# Substitutions in an antibody Fv against a bacterial cyclase

The target is a bacterial cyclase: MFTLQIEHKIKDFALWKAAFDRDPVNRAASGVTAYRINQPVDDPHFVVVELDFEQREQAEALLANLQAKVWNSAEAAPALEGTPKTRILQGAA

The starting Fv, with heavy (HC) and light (LC) chains each numbered sequentially: VH: EVQLVQSGAEVKKPGASVKVSCKASGYTFTRLIIHWVRQAPGQGLEWIGGIIVVFGTTIYRRKFQGRVTMTADTSTSTVYMELSSLRSEDTAVYYCARDTPSYSLYWGQGTLVTVSS VL: DVQVTQSPSSLSASVGDRVTITCRSSQSLTTSSGNNYLSWYLHKPGKAPQLLIYEASNRASGVPDRFSGSGSGTDFTLTISSLQPEDFATYYCMQSWNVHYTFGQGTKVEIK

Folding the sequences together gives this model.
């Protein structure tokens, strides 16, 4: 199992969630098997997203597609502030 | 108005490398996504890979992984594609192309690369 | 990878004919919001490819209105309503659903 972990600042959670729900990258067709959305308990202007995959290459491809179609566009990511920080994680236990 | 201007034709021997340049004008360079596509004689269009300039992310077709490197130079607004360990089947016209908000391509003029002994 | 397959591989036609080319994708290219990640290109020897249709059905700037595109999901069509002499070329569909773009094998339109 591989997980694409994404964290970044946001202007407003409801605005961010609306953009996330439009799903311009089609998460299911990209191989996302499950996902989690969290925020720091003390920062409502920050989001942490985890997306699970069976194959590492699927996570890498979705990350590049997010960069190309979402994070490179103010129209597609109106709530995004700053540059997202990302990791691709491998199940260790 | 967006222009992509590529470097001139190249003749190379098998085993050599080639580096093709693609200079962009008329757009904010860091917002570009540049793809490279080739067409060998008698063949269709073949996507090689691309670079998302602002993130420095490169994506290569599996066939070219390990032989291709794409780089960007923001000071000159130029993207490069380097293909190593050249073979005769790498003879082709190589195009750079910029992506659009609709995820379609506008093309440079092409660069003929000939690999012959 | 997402594959796209064109049909036919070639065809012969006369000036004035209606020409239809199909492109079939191995998976849907349509987002939940209805965007279609498919485009069509015209390619002549010695020239760079030219964008004809983006998002399945929108003509690019300067493309004559005899060119139209349609389709969604996995099935897409390029139509030339009345073929002109300058339209004899090879046509390609391209999927851009993911970052690994792929082209159809091409459809060569030749003079009958």
């Amino acid at each position: 199992m591989f997980t694409l972990q994404i964290e970044h600042k946001i202007k407003d959670f409801a605005l961010w969630k609306a953009a996330f729900d439009r799903d311009p990258v089609n998460r299911a067709a990209s191989g996302v098997t499950a996902y989690r959305i969290n925020q720091p308990v003390d920062d409502p202007h920050f989001v942490v997203v985890e997306l699970d995959f069976e194959q590492r290459e699927q996570a890498e491809a979705l990350l590049a597609n997010l960069q190309a179609k979402v994070w490179n566009s103010a129209e597609a990511a109106p709530a995004l502030e700053g540059t997202p920080k990302t990791r691709i994680l491998q199940g260790a236990a | 108005e967006v222009q992509l201007v590529q470097s001139g034709a190249e003749v190379k021997k098998p085993g050599a490398s080639v580096k093709v340049s693609c200079k962009a004008s008329g757009y904010t360079f860091t917002r570009l996504i540049i793809h490279w596509v080739r067409q060998a004689p008698g063949q269709g269009l073949e996507w090689i890979g691309g670079i998302i300039v602002v993130f420095g992310t490169t994506i290569y077709r599996r066939k070219f992984q390990g032989r291709v490197t794409m780089t960007a130079d923001t000071s000159t607004s130029t993207v490069y594609m380097e293909l190593s360990s050249l073979r005769s089947e790498d003879t082709a016209v190589y195009y750079c192309a910029r992506d659009t908000p609709s995820y379609s391509l506008y093309w440079g003029q092409g660069t003929l690369v000939t690999v012959s002994s | 990878d997402v594959q796209v397959t064109q049909s036919p591989s070639s065809l012969s036609a006369s000036v004035g004919d209606r020409v239809t080319i199909t492109c079939r994708s191995s998976q849907s290219l349509t987002t939940s919001s209805g965007n279609n990640y498919l485009s069509w290109y015209l390619h002549k020897p010695g020239k760079a490819p030219q964008l004809l249709i983006y998002e399945a059905s929108n003509r690019a700037s300067g493309v004559p209105d005899r060119f139209s595109g349609s389709g969604s999901g996995t099935d897409f069509t390029l139509t030339i309503s009345s073929l002109q002499p300058e339209d004899f070329a090879t046509y390609y569909c391209m999927q851009s659903w993911n970052v690994h773009y792929t082209f159809g094998q091409g459809t060569k339109v030749e003079i009958k």

Every statement about binding here rests on a computed assessment of a predicted structure, and nothing is measured.

## HC p.Ile52Tyr

In the starting design, the first incumbent, HC Ile52 of CDR-H2 rests against target Ala64, Gln67 and Ala68. With tyrosine there, predicted affinity is lower. The model cannot place the mutant reliably, perhaps because a large ring fits poorly so close to the target helix.

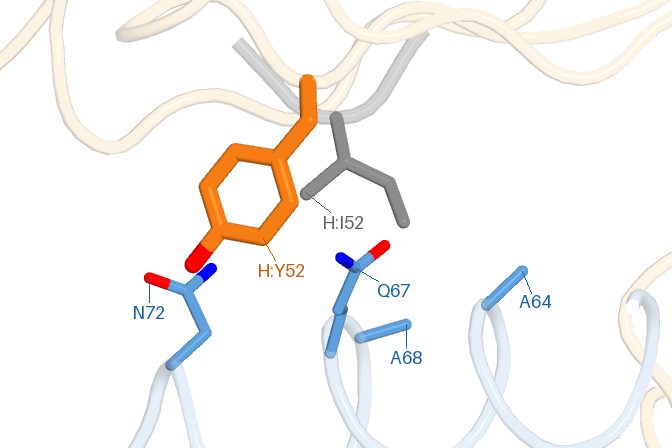
HC p.Ile52Tyr overlaid on the incumbent's pose, with the old side chain gray, the new one orange and target Ala64, Gln67, Ala68 and Asn72 blue. Each close-up shows one of several predicted models, with close polar atoms joined by dashes; the text follows the consensus of the predictions, so the two can differ.

## HC p.Phe55Asn

A small polar amide replaces HC Phe55, a CDR-H2 ring lying against target Gln67 and Trp71. By the model, this mutant is less likely to bind. Its pose is uncertain, but asparagine probably cannot cover the surface that the ring does.

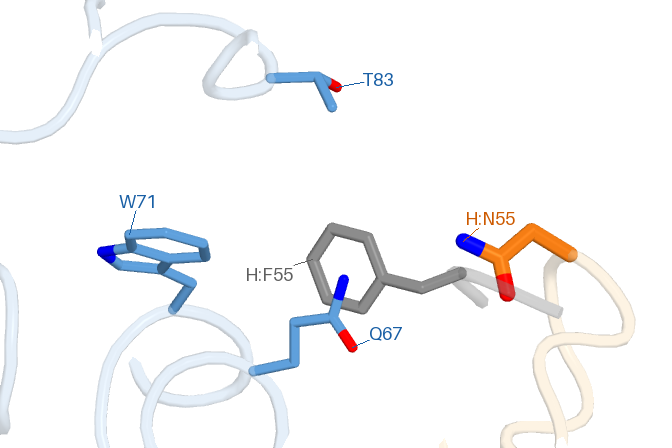
HC p.Phe55Asn overlaid on the incumbent's pose, beside target Gln67, Trp71 and Thr83.

## LC p.Thr31Ser

LC Thr31 in CDR-L1 only grazes target Pro24, and serine removes its methyl group. Predicted affinity falls, and no dependable pose emerges. So slight a contact does not explain the loss, though the branched side chain may help shape the loop.

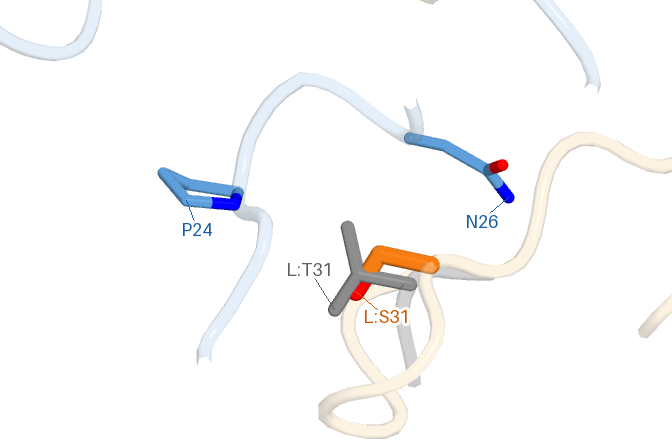
LC p.Thr31Ser near target Pro24 and Asn26.

## LC p.Ser32Ile

Next along CDR-L1, LC Ser32 hydrogen bonds to the backbone of target Arg22. Substituting isoleucine makes the Fv far more likely to bind, by the model, and this mutant becomes the incumbent. The hydrogen bond gives way to packing against target Asp23. A larger nonpolar side chain plausibly gains more by covering this loop than serine does from a bond that water can also supply.

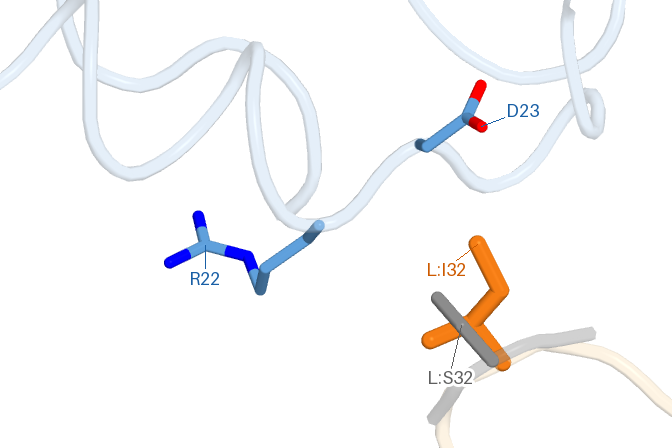
LC p.Ser32Ile with target Arg22 and Asp23.

## LC p.Tyr37Asp

Aspartate replaces LC Tyr37 of CDR-L1, which hydrogen bonds to the backbone of target Pro24 and leans on target Lys69. The mutant has lower predicted affinity than the incumbent.

LC Asp37 forms a salt bridge with Lys69 but gives up the tyrosine's contacts. Elsewhere, HC Phe55 and HC Thr57 gain packing against target Thr83 and Gln67 respectively, and the LC Val99 backbone bonds to target Asn65. HC Tyr103 loses a hydrogen bond that it makes to the target Ala68 backbone in the incumbent. The charge pair apparently does not repay the loss of the ring and its reach to Pro24.

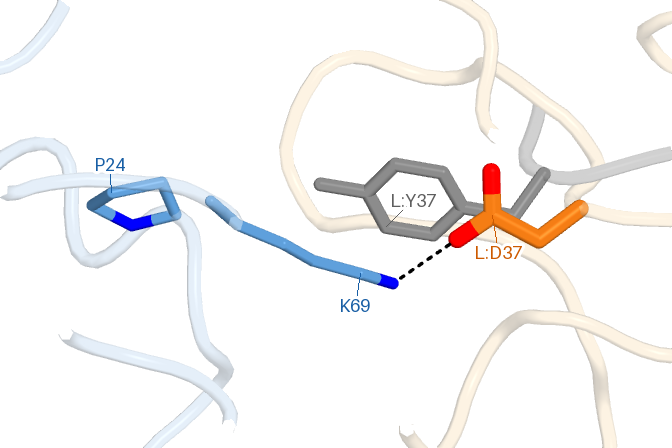
LC p.Tyr37Asp with target Pro24 and Lys69.

## LC p.Ser96Glu

LC Ser96 in CDR-L3 uses its backbone to hydrogen bond with target Lys69. Glutamate here sends predicted affinity far lower, leaving no trustworthy pose. Although its charge complements lysine, the longer side chain may lack room and disturb the backbone contact.

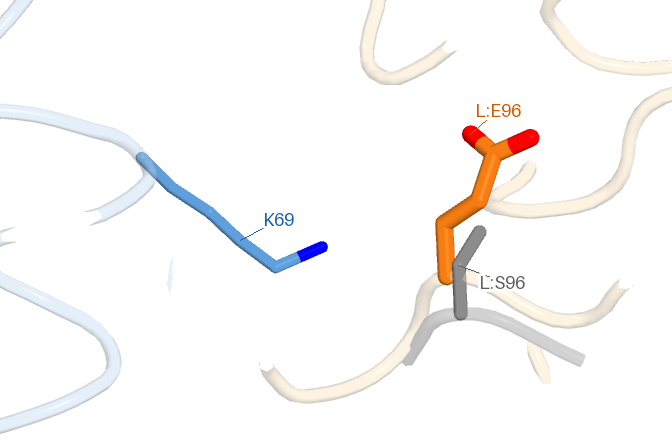
LC p.Ser96Glu beside target Lys69.

## HC p.Arg31Ser

Serine shortens HC Arg31 in CDR-H1, whose backbone hydrogen bonds to target Asn72. Predicted affinity is essentially unchanged, and the incumbent stays. The bond persists, which suggests that the arginine side chain adds little.

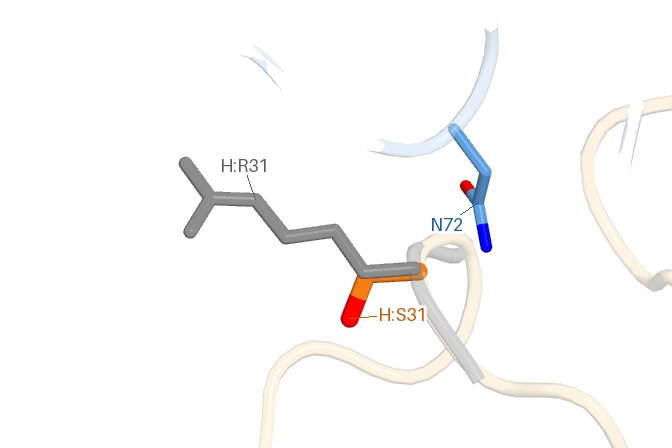
HC p.Arg31Ser beside target Asn72.

## HC p.Tyr103Glu

In the incumbent, HC Tyr103 of CDR-H3 lies against target Ala68 and Lys69 and hydrogen bonds to their backbones. The model finds the glutamate mutant far less likely to bind and cannot settle on a pose. The likely cost is trading a ring that covers the helix for a charge that prefers water.

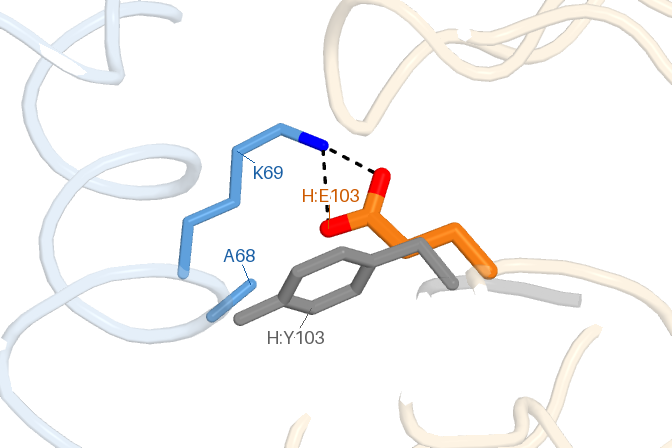
HC p.Tyr103Glu with target Ala68 and Lys69.

## LC p.Asn98Glu

This substitution puts an acid in place of LC Asn98, a CDR-L3 residue in marginal contact with target Asn65 and Lys69. Modelled affinity drops.

Glutamate remains just as peripheral. HC Phe55 gains contact with target Thr83 and the LC Val99 backbone bonds to target Asn65, while HC Tyr103 and LC Tyr37 lose their bonds to the backbones of target Ala68 and Pro24. The harm may therefore be indirect, through a small shift of the interface.

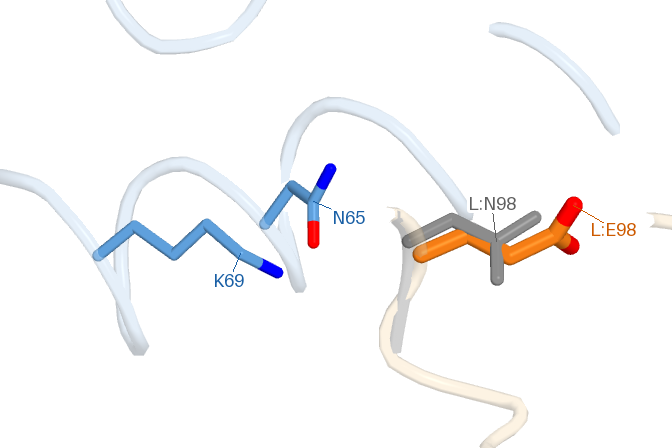
LC p.Asn98Glu near target Asn65 and Lys69.

## HC p.Arg31Thr

HC Arg31, with its backbone bond to target Asn72, now becomes threonine. The model rates binding about as likely as before, so arginine is retained. The bond survives again, consistent with a contact indifferent to the side chain, and LC Trp97 picks up packing against target Ser30 without evident benefit.

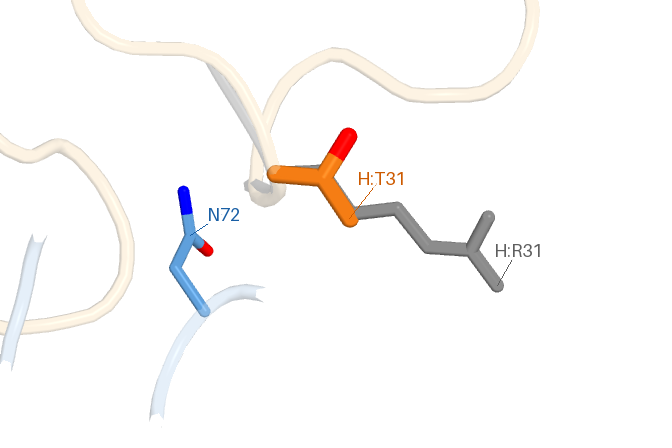
HC p.Arg31Thr beside target Asn72.

## HC p.Phe55Met

Flexible, nonpolar methionine replaces the HC Phe55 ring that meets target Gln67 and Trp71. Predicted affinity is far lower, and the pose is unresolved. Hydrophobicity alone seems insufficient here, and a flat, rigid face may be what suits Trp71.

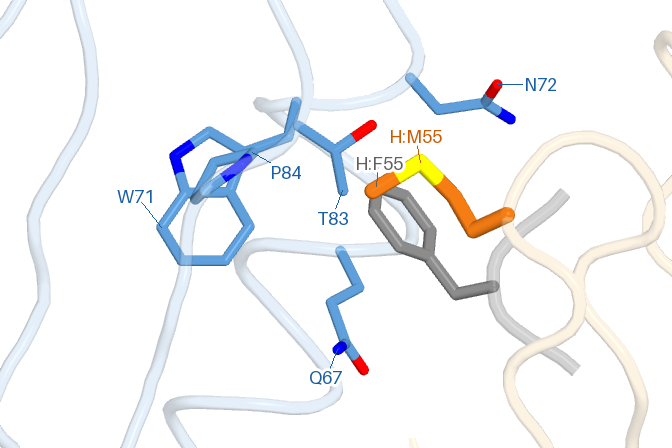
HC p.Phe55Met among target Gln67, Trp71, Asn72, Thr83 and Pro84.

## LC p.Tyr37His

Histidine offers a smaller ring in place of LC Tyr37, which spans the target's Pro24 backbone and Lys69. Binding becomes less likely, by the model.

LC His37 still packs against Lys69 and adds a hydrogen bond to it, but the Pro24 bond disappears, as does the bond from HC Tyr103 to target Ala68. Histidine and aspartate both engage the lysine and miss Pro24, suggesting that tyrosine's reach matters.

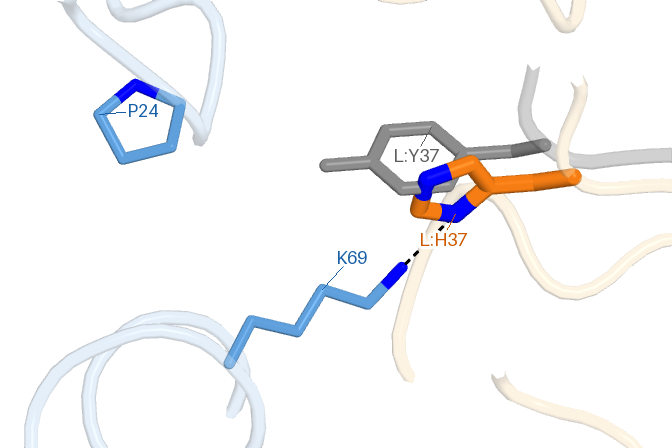
LC p.Tyr37His with target Pro24 and Lys69.

## HC p.Phe55Val

Short, branched valine takes the place of HC Phe55 against target Gln67 and Trp71. Computed affinity falls steeply, with no reliable placement of the Fv. Together with asparagine and methionine, this points to a need for the aromatic ring, though the contacts do not explain why polar asparagine costs least.

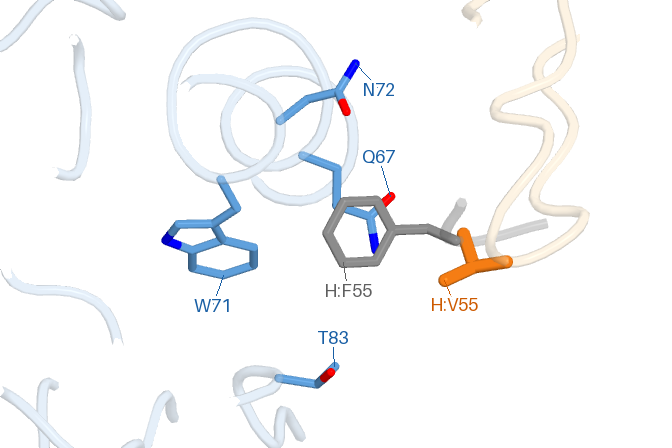
HC p.Phe55Val overlaid on the incumbent's pose, near target Gln67, Trp71, Asn72 and Thr83.

## HC p.Tyr103Phe

Phenylalanine removes only the hydroxyl of HC Tyr103, which packs against target Ala68 and Lys69 and bonds to their backbones. Predicted affinity is higher, and the substitution joins LC p.Ser32Ile in a new incumbent.

The packing remains while the hydrogen bonds go. Given the glutamate result, the ring appears to be the useful part, and the hydroxyl may cost more to strip of water than its bonds return.

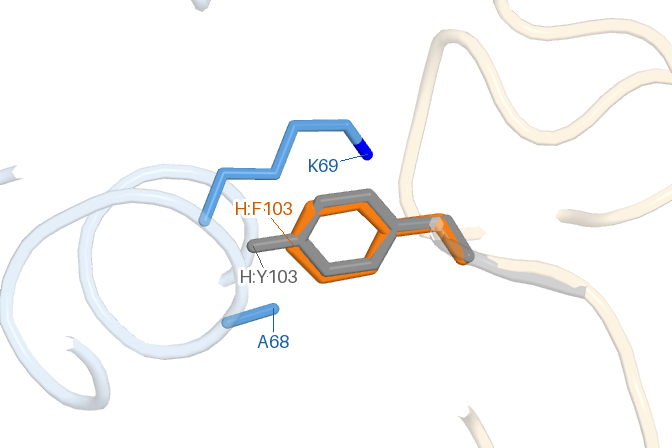
HC p.Tyr103Phe with target Ala68 and Lys69.

## HC p.Val54Met

HC Val54 in CDR-H2 just brushes target Asn72, and methionine lengthens it. By the model, the mutant is more likely to bind, and it takes over as incumbent. HC Met54 lightly touches target Trp71 as well as Asn72. Extra reach may help, but such faint contacts do not fully explain the gain.

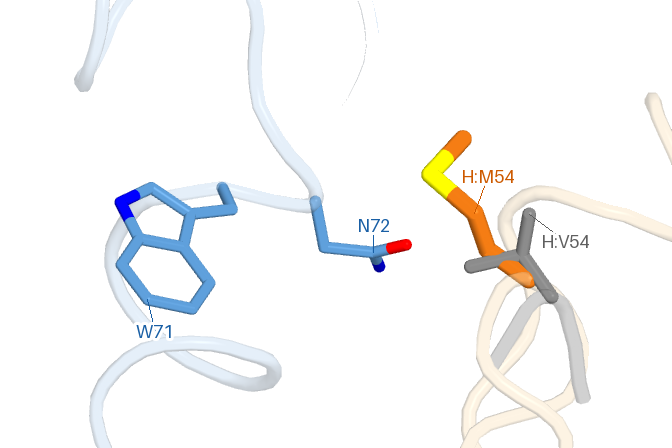
HC p.Val54Met near target Trp71 and Asn72.

## LC p.Ser32Ile, HC p.Tyr103Phe and HC p.Val54Met together

The best design overall carries these three substitutions: VH: EVQLVQSGAEVKKPGASVKVSCKASGYTFTRLIIHWVRQAPGQGLEWIGGIIVMFGTTIYRRKFQGRVTMTADTSTSTVYMELSSLRSEDTAVYYCARDTPSFSLYWGQGTLVTVSS VL: DVQVTQSPSSLSASVGDRVTITCRSSQSLTTISGNNYLSWYLHKPGKAPQLLIYEASNRASGVPDRFSGSGSGTDFTLTISSLQPEDFATYYCMQSWNVHYTFGQGTKVEIK

Its predicted affinity is far higher than that of the starting Fv, and its interface is modelled with confidence.

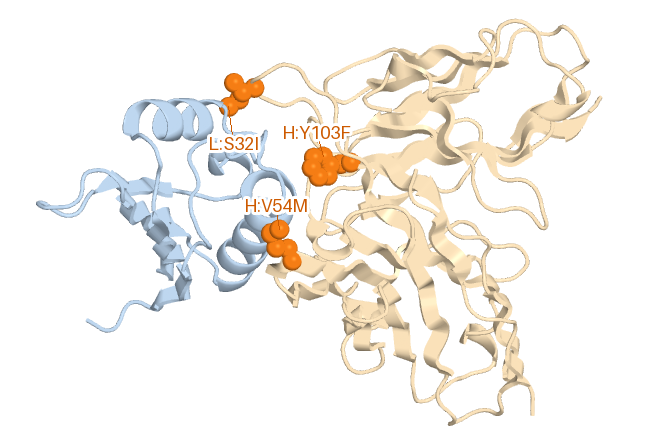
The whole final complex, with the target pale blue, the Fv pale orange and the side chains of LC Ile32, HC Met54 and HC Phe103 as orange spheres.

## What this target wants from a binder

The predictions favor nonpolar and aromatic cover for the target helix from Ala64 to Asn72. That means phenylalanine at HC 55 against Gln67 and Trp71, phenylalanine at HC 103 against Ala68 and Lys69, and isoleucine rather than tyrosine at HC 52. Methionine is preferred to valine at HC 54, while HC 31 bonds through its backbone and accepts arginine, serine or threonine.

At the target loop around Asp23 and Pro24, the model prefers isoleucine at LC 32, threonine at LC 31 and tyrosine at LC 37, which links that loop to target Lys69. HC Ile33, HC Thr57, LC Trp97 and LC Val99 also carry contacts, but alternatives there are untested.

The predictions argue against removing the rings at HC 55 and HC 103, and against placing acids around target Lys69. Predicted affinity falls with an acid at LC 37, LC 96, LC 98 or HC 103, even where a salt bridge forms. That lysine appears better served by aromatic packing and by the backbone of a small residue such as LC Ser96.